Substitutions in a minibinder against a bacterial restriction endonuclease

The target was a bacterial restriction endonuclease: MINIAANSAIDLLAKLKAIEINVPPRKKGRNTEHCERWSICRFLATYAETNLIQYPMRVEKREKPDFLISLPSTRIGIEVTEAVPPDWAWANARRENFIGSNLIFLQSFQPGGPRMSKMEVDNIASGANRGDGWVGDAPEKEWAEAMAYFSLQKADKFLKSEYERFDVNWLLIYDNWPLPAVEYLTGADYFLQWLGTLDTPLPFDSLFVECADSILHFKVPSYAPQPIRDLWKNV

The starting minibinder had this sequence: MSRRRKRVLDVVPGDGELDDDSEVDIYLSNPETGESRAFLVRASGDADDLLEKAYELAEERGFTEAQVWLRDERRR

Predicted complex (target, then binder):
């Protein structure tokens, strides 16, 4: 359970490095807290030496929203989510039932779309369904659509449920949406454009998307990439 | 960068062995027509077998070039 107090960036980074953040495989009992710990720890390490975080600080796991960051003059509620198609997670778990398959072709999943049947999932898991692939900037457009879907889904839950509101409220999305060769700045341009079309702003002061080796920080009318500080890679 | 006129498979960077969680981009192209297509696969086993399968996919789908790239970001 995350509960960290730090007096400086050096202190925070040292404490974060001491946390085991690796998650188990989905079929071996991965749960929401495993994914949240991965996302929040990488987020904190990435921004520890930036002006987003002042010291002394505390971060603690809670419910609705998932984390509270207490800074000297500001309290920040952070909601965390994983952008992943449930049917891809299901197909990946089914893979071990199909001896001899070395390749599973990822499909174009529709965010919020109808769930696949077991037969459709098994066709993917066995490698029988290879799909048609992606052309042009379809990966970037589909990436933006997925980010939009999860942003709206979490915004709706935040507004309809008994969420505590803090001085600042953030959404952190971990991008596990399976797409080939995404040019993430192109995808970010599409997503920012979509954010700018909303009649009613999302209830989050900022959105952060952890994708590939960066976190993209969205605050209309702009976004900024920040390279991830991965304290946990073996060197 | 000169264009390739015959089918050429690039070797996946690294030591040539893939674990079960490896995600690989397969990029197919035909320089003569300008057509291209990307696939994302989860792969395991020998990288030479992966390259052979990427070649087979290219031929099956009417492409003359294939590139295979291993993703290097950490994720689980």
């Amino acid at each position: 359970m995350i509960n960290i107090a730090a007096n400086s960036a050096i202190d925070l980074l040292a404490k974060l490095k001491a946390i085991e953040i690796n998650v188990p495989p989905r079929k071996k009992g991965r749960n929401t807290e495993h994914c949240e710990r991965w996302s929040i720890c990488r987020f904190l390490a990435t921004y520890a030496e930036t002006n987003l975080i002042q010291y002394p600080m505390r971060v603690e796991k809670r419910e609705k929203p998932d984390f509270l960051i207490s800074l000297p003059s500001t309290r920040i509620g952070i909601e965390v989510t994983e952008a992943v198609p449930p049917d891809w997670a299901w197909a990946n778990a089914r893979r071990e039932n199909f001896i001899g398959s070395n390749l599973i072709f990822l499909q174009s999943f529709q965010p919020g779309g109808p769930r696949m049947s077991k037969m459709e999932v098994d066709n993917i898991a066995s490698g029988a369904n290879r799909g048609d692939g992606w052309v042009g900037d379809a990966p970037e457009k589909e990436w933006a659509e997925a980010m939009a879907y999860f942003s709206l889904q979490k915004a709706d839950k935040f507004l309809k449920s008994e969420y505590e509101r803090f001085d600042v409220n953030w959404l952190l999305i971990y991008d596990n949406w399976p797409l080939p060769a995404v040019e993430y700045l192109t995808g970010a341009d599409y997503f920012l454009q979509w954010l700018g079309t909303l009649d009613t702003p999302l209830p989050f002061d900022s959105l952060f998307v952890e994708c590939a080796d960066s976190i993209l920080h969205f605050k209309v009318p702009s976004y900024a990439p920040q390279p991830i500080r991965d304290l946990w890679k073996n060197v | 960068m000169s264009r390739r006129r015959k089918r050429v498979l690039d070797v996946v960077p690294g030591d040539g062995e893939l674990d079960d969680d490896s995600e690989v981009d397969i990029y197919l192209s035909n320089p003569e027509t300008g057509e291209s297509r990307a696939f994302l696969v989860r792969a395991s086993g020998d990288a030479d077998d992966l390259l052979e399968k990427a070649y087979e996919l290219a031929e099956e789908r009417g492409f003359t070039e294939a590139q295979v790239w291993l993703r290097d970001e950490r994720r689980r």

All structures and binding effects described here were model predictions, and experiments might show something different.

The first mutant changed D to S at binder position 20 and F to R at position 39. The backbone of loop residue D20 had hydrogen-bonded to target R95, while F39, on the second strand, had rested against target F105, D132 and G133. The pair was predicted to diminish binding. The binder shifted, S20 made no lasting contact, and R39 only grazed target W88 and I104. A charge probably suited the aromatic site poorly, although neither substitution was tested alone. The starting design remained the parent sequence.

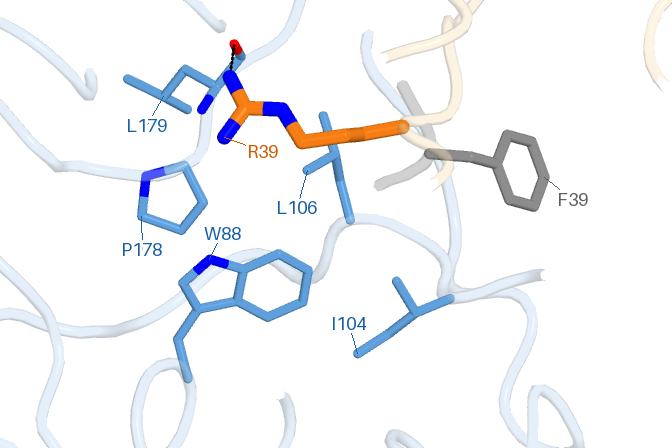
F to R at position 39 near target W88, I104 and L106, with the old binder overlaid on the new pose, the old side chain gray, the new one orange and target residues blue. Throughout, dashed lines are the polar contacts of just the one model drawn; some don't hold up in repeat predictions, and the text doesn't count them.

The next substitution was D to P at position 46, a loop site with no steady target contact. This mutant scored above the parent sequence and replaced it. P46 also stayed clear of the target, although binder M1 now met target Y184, L185 and S214. Proline may have stiffened the loop following the second strand in a useful shape.

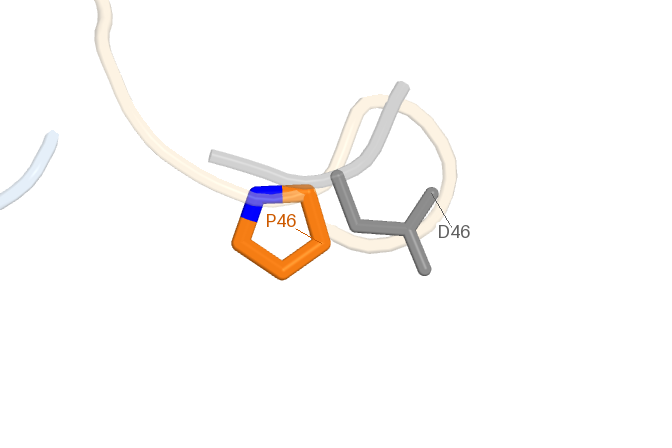
D to P at position 46, with no target residue close enough to draw.

S to T at position 44 was combined with R to P at position 76. Loop residue S44 had hydrogen-bonded to target R95 and the N102 backbone. Terminal R76 had touched target V23, W38 and Y174, among others, and formed a salt bridge with E82. The score was essentially unchanged. T44 kept the backbone bond and P76 kept much of the packing, suggesting that the salt bridge was dispensable.

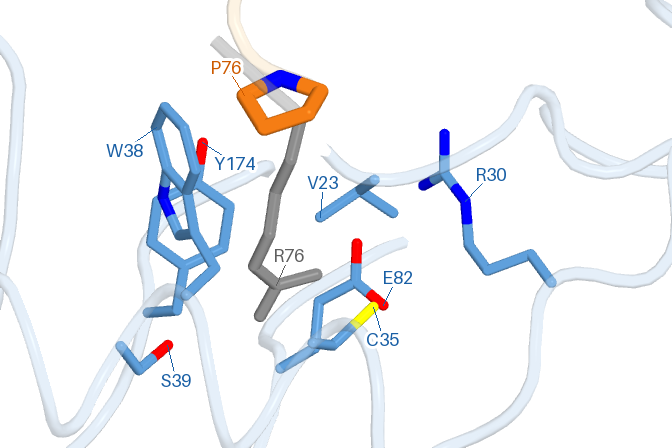
R to P at position 76 beside target V23, W38, E82 and Y174.

Another mutant carried D to E at position 21 and R to A at position 74, both in loops. D21 had brushed target N92 and R95, while R74 had lain against target W38 and K233 and paired with D230. Predicted binding stayed about level. Neither new residue held a contact. Losing the salt bridge may have been offset by removing a positive charge near target R42.

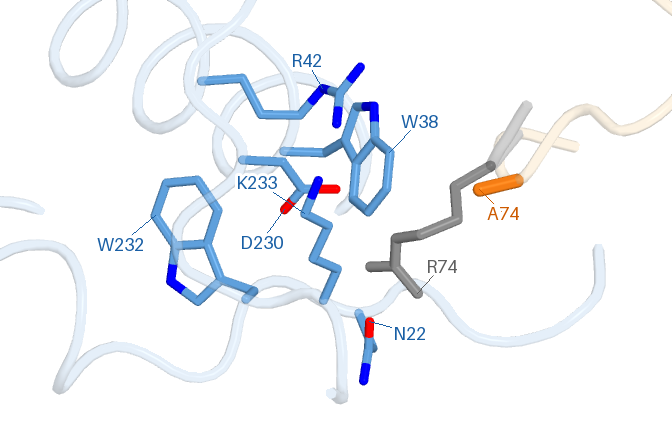
R to A at position 74 near target W38, R42, D230 and K233.

At the amino terminus, S to T at position 2 accompanied R to E at position 4. S2 had skimmed target E183, and R4 had leaned on target D213. This mutant scored alongside the parent sequence. Both contacts vanished, as did those of binder M1 with target Y184, L185 and S214, so this end probably contributed little.

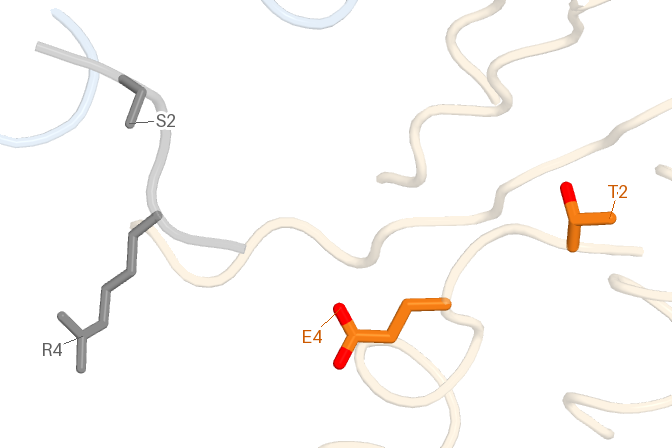
S to T at position 2 and R to E at position 4, with the old binder overlaid on the new pose and no target residue within drawing range.

On the second strand, S to A at position 36 was paired with R to L at position 42. S36 had lightly touched target W134 and V135. Binder R42 had contacted target W88 and hydrogen-bonded to N92 and the I104 backbone. No clear change in binding was predicted. L42 kept the backbone bond and lay against target W88 and N92, so nonpolar contact perhaps made up for the lost side-chain bond.

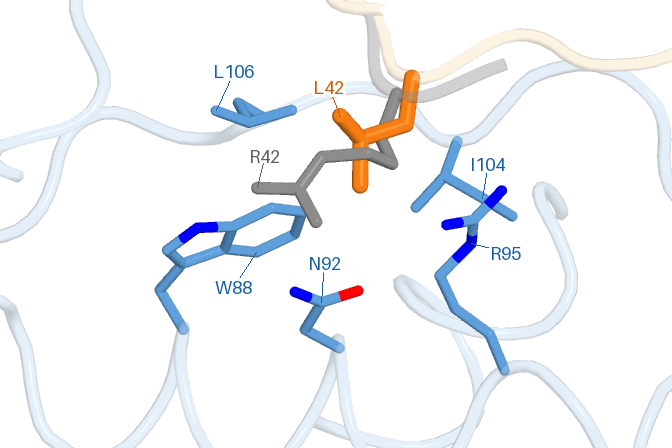
R to L at position 42 among target W88, N92, I104 and L106.

D to T at position 25 came with E to R at position 73. D25, on the first strand, had touched target P180 and A181 and bonded to the A181 backbone, while loop residue E73 had met target A212. The mutant was neither superior nor inferior by the score. T25 retained only the P180 contact and R73 had no steady partner, implying that the lost interactions mattered little.

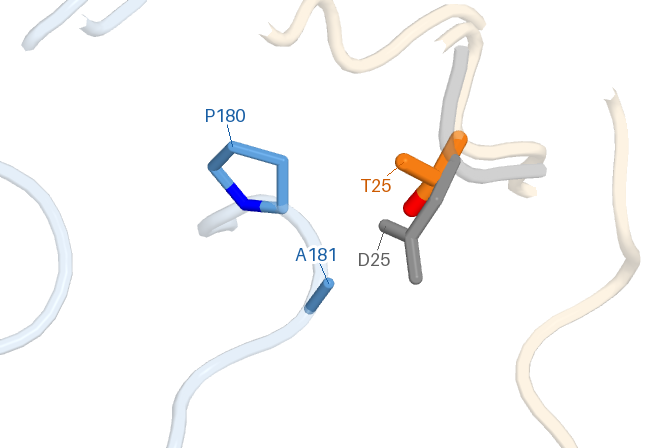
D to T at position 25 beside target P180 and A181.

E to Y at position 73 was then tested alone, again replacing the glutamate next to target A212. The score hardly moved. Tyrosine reached both target A212 and D213, but the added contact, probably peripheral, brought no evident benefit.

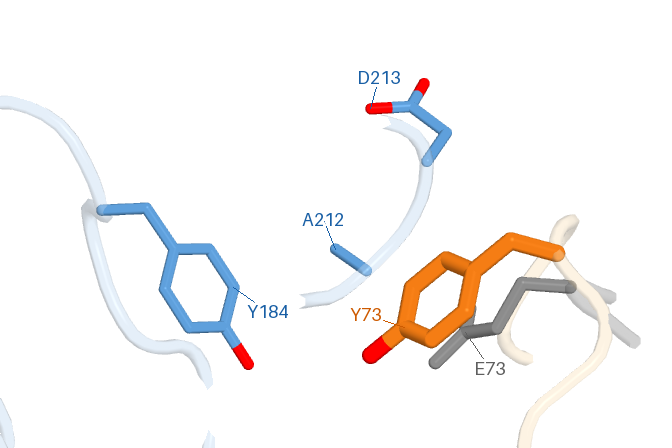
E to Y at position 73 near target Y184, A212 and D213.

The following mutant had A to Y at position 38 and S to I at position 44. A38 had paired with the backbone of target W134 and touched P180, and S44 had bonded to target R95 and N102. The predicted stability of the complex was similar. Y38 additionally reached target A181, and I44 rested on N102. Both backbone bonds survived, which may explain why the bulkier side chains were tolerated.

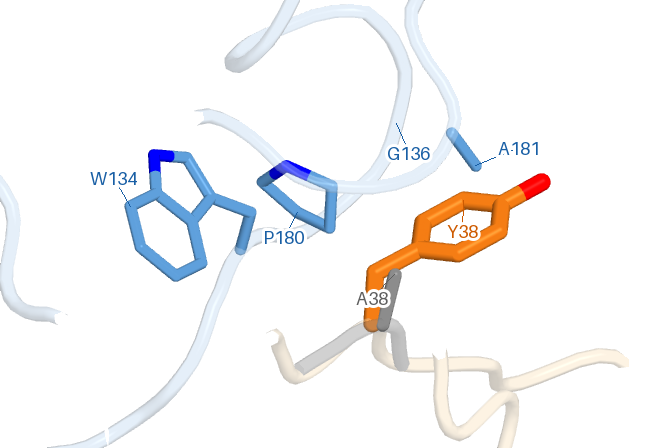
A to Y at position 38 among target W134, G136, P180 and A181.

S to T was next introduced at both positions 36 and 44. S36 had grazed target W134 and V135, while S44 had bonded to target R95 and N102. The result roughly matched the parent sequence in score. T36 only brushed V135, and T44 lost R95 but stayed bonded to N102, again suggesting that the backbone mattered most at position 44.

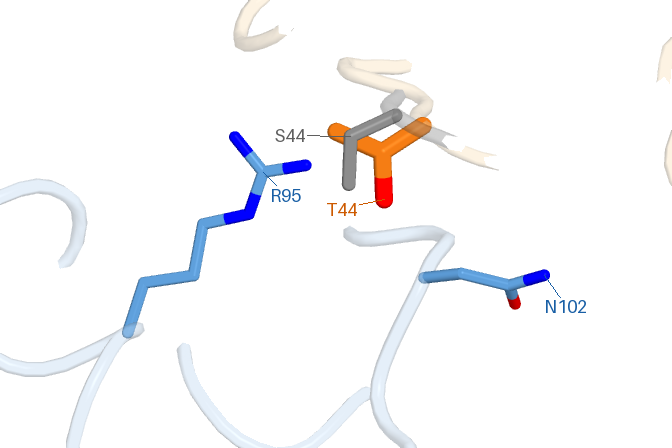
S to T at position 44 beside target R95 and N102.

R to G at position 76 removed the side chain that had lain among target V23, C35, W38, E82 and Y174. Binding was predicted to remain much the same. The glycine backbone hydrogen-bonded to target R26, R30 and N176, possibly compensating for the lost packing and salt bridge.

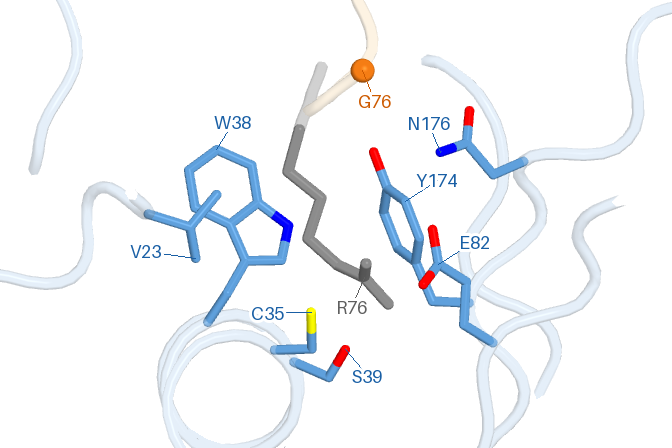
R to G at position 76 near target V23, W38, E82 and N176.

S to T at position 36 was tried again, with K to A at position 53. S36 had made glancing contact with target W134 and V135, and K53, in the helix, had pressed against target L103. This mutant was superior by the score and became the parent sequence, retaining P46. T36 and A53 only skimmed V135 and L103, respectively, so the contacts did not explain the gain. Alanine may have steadied the helix, but its effect was not isolated.

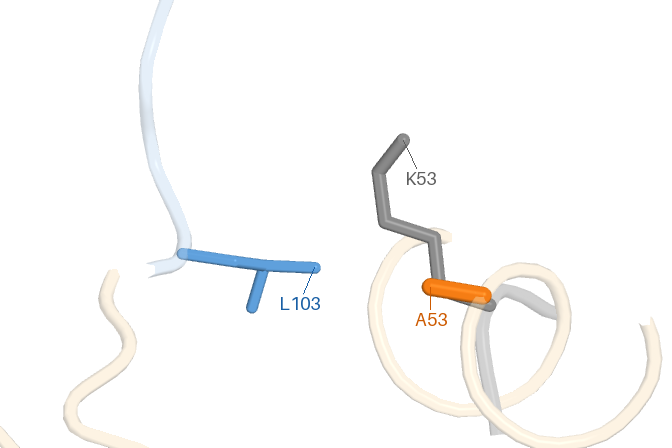
K to A at position 53 beside target L103.

D to S at position 25 was joined by S to Q at position 44. D25 had bonded to the backbone of target A181, and S44 to target R95 and N102. These substitutions left predicted binding about where it was. S25 preserved the A181 bond and Q44 the N102 backbone bond, so both appeared to be adequate replacements.

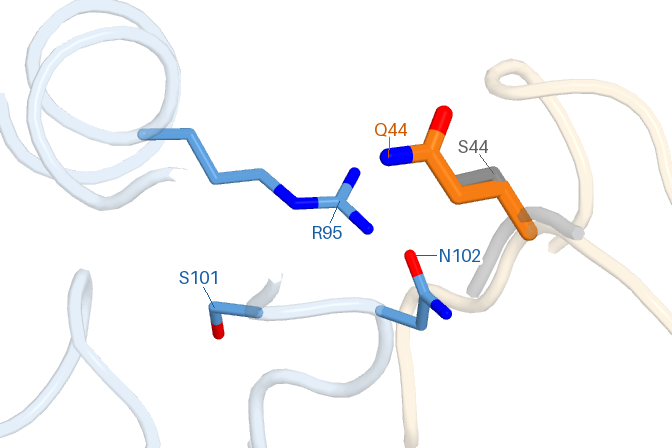
S to Q at position 44 near target R95, S101 and N102.

A further mutant combined I to A at position 26 with R to D at position 74. I26, on the first strand, had scarcely reached target F105, whereas R74 had engaged target N22, W38, D230 and K233. The combination was predicted to destabilize the complex. A26 held no contact, and D74 formed a salt bridge with target R42 but sat near the like charge of target D230. Since alanine had been tolerated at position 74, repulsion or looser packing within the binder around position 26 seemed likelier causes than the loss of arginine.

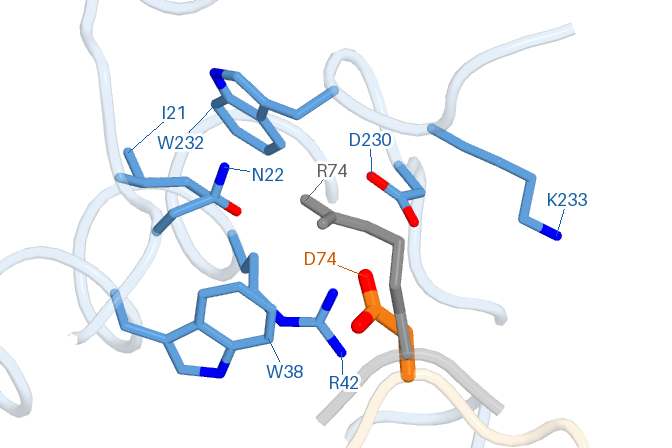
R to D at position 74 among target N22, W38, R42 and D230.

A to R at position 43 was made together with L to F at position 50. A43, ending the second strand, had lightly touched target R95, N102 and L103, and helix residue L50 had also grazed L103. The mutant scored below the parent sequence. Both new side chains lay against target L103, so greater contact did not ensure a better design. Crowding between the binder's strand and helix was a possible cause.

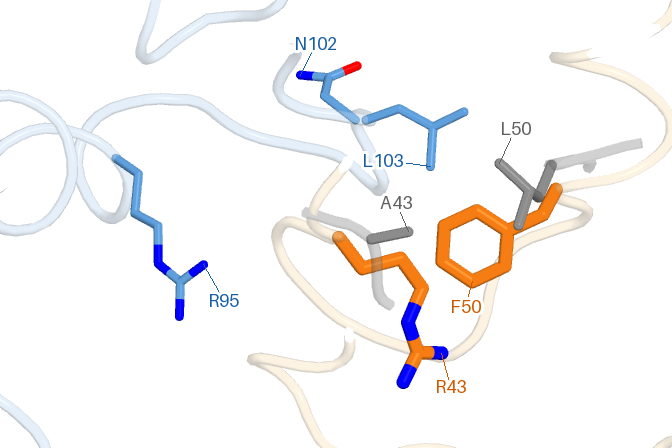
A to R at position 43 and L to F at position 50 near target R95, N102 and L103.

A to S at position 38 was coupled with R to L at position 42. A38 had contacted target W134 and P180, and binder R42 had contacted target W88 and I104. The pair was predicted to boost binding and was kept. Both backbone bonds persisted, and L42 settled against target W88 and L106. Elsewhere, binder D49 gained a hydrogen bond to target N102, and binder E56 a salt bridge with target R130. Leucine plausibly suited its nonpolar neighbors, but it had brought no gain in an earlier combination, so neither substitution could take sole credit.

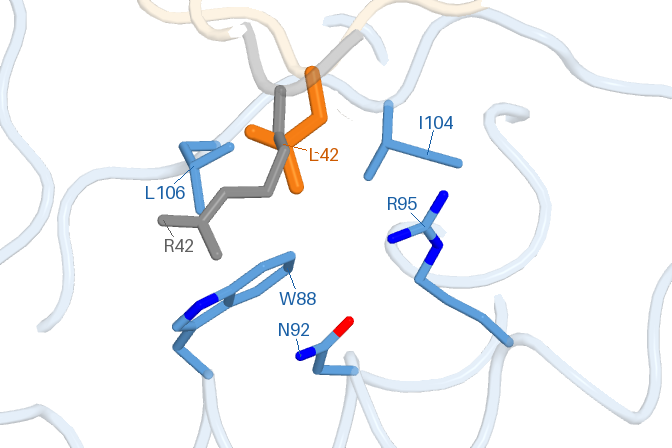
R to L at position 42 beside target W88, I104 and L106.

This mutant was the best overall and scored far above the starting design. It carried T36, S38, L42, P46 and A53: MSRRRKRVLDVVPGDGELDDDSEVDIYLSNPETGETRSFLVLASGPADDLLEAAYELAEERGFTEAQVWLRDERRR

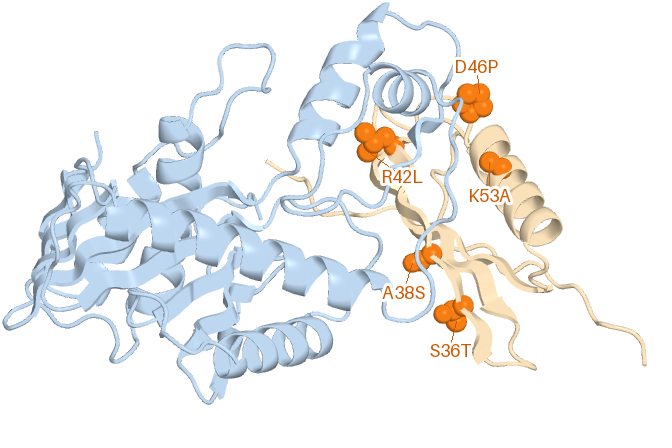
The final complex, with the target pale blue, the binder pale orange and side chains that differ from the start as orange spheres.

For this target, the predictions favored a binder whose second strand and adjoining loop made backbone hydrogen bonds from positions 36, 38, 40, 42 and 44 to target G136, W134, L106, I104 and N102, respectively. Nonpolar side chains supported that pairing: binder F39 and V41 against target F105, L40 against target L106 and P178 to P180, and L42 against target W88. The favored design also had threonine at position 36, serine at 38, proline at 46 and alanine at 53, with binder D21, E56 and R61 meeting opposite charges at target R95, R130 and D132.

Binder positions 25, 44, 73 and 76 tolerated varied side chains without predicted gain. The changes to avoid, each seen only as a pair, were arginine at 39 with serine at 20, alanine at 26 with aspartate at 74, and added bulk at both 43 and 50.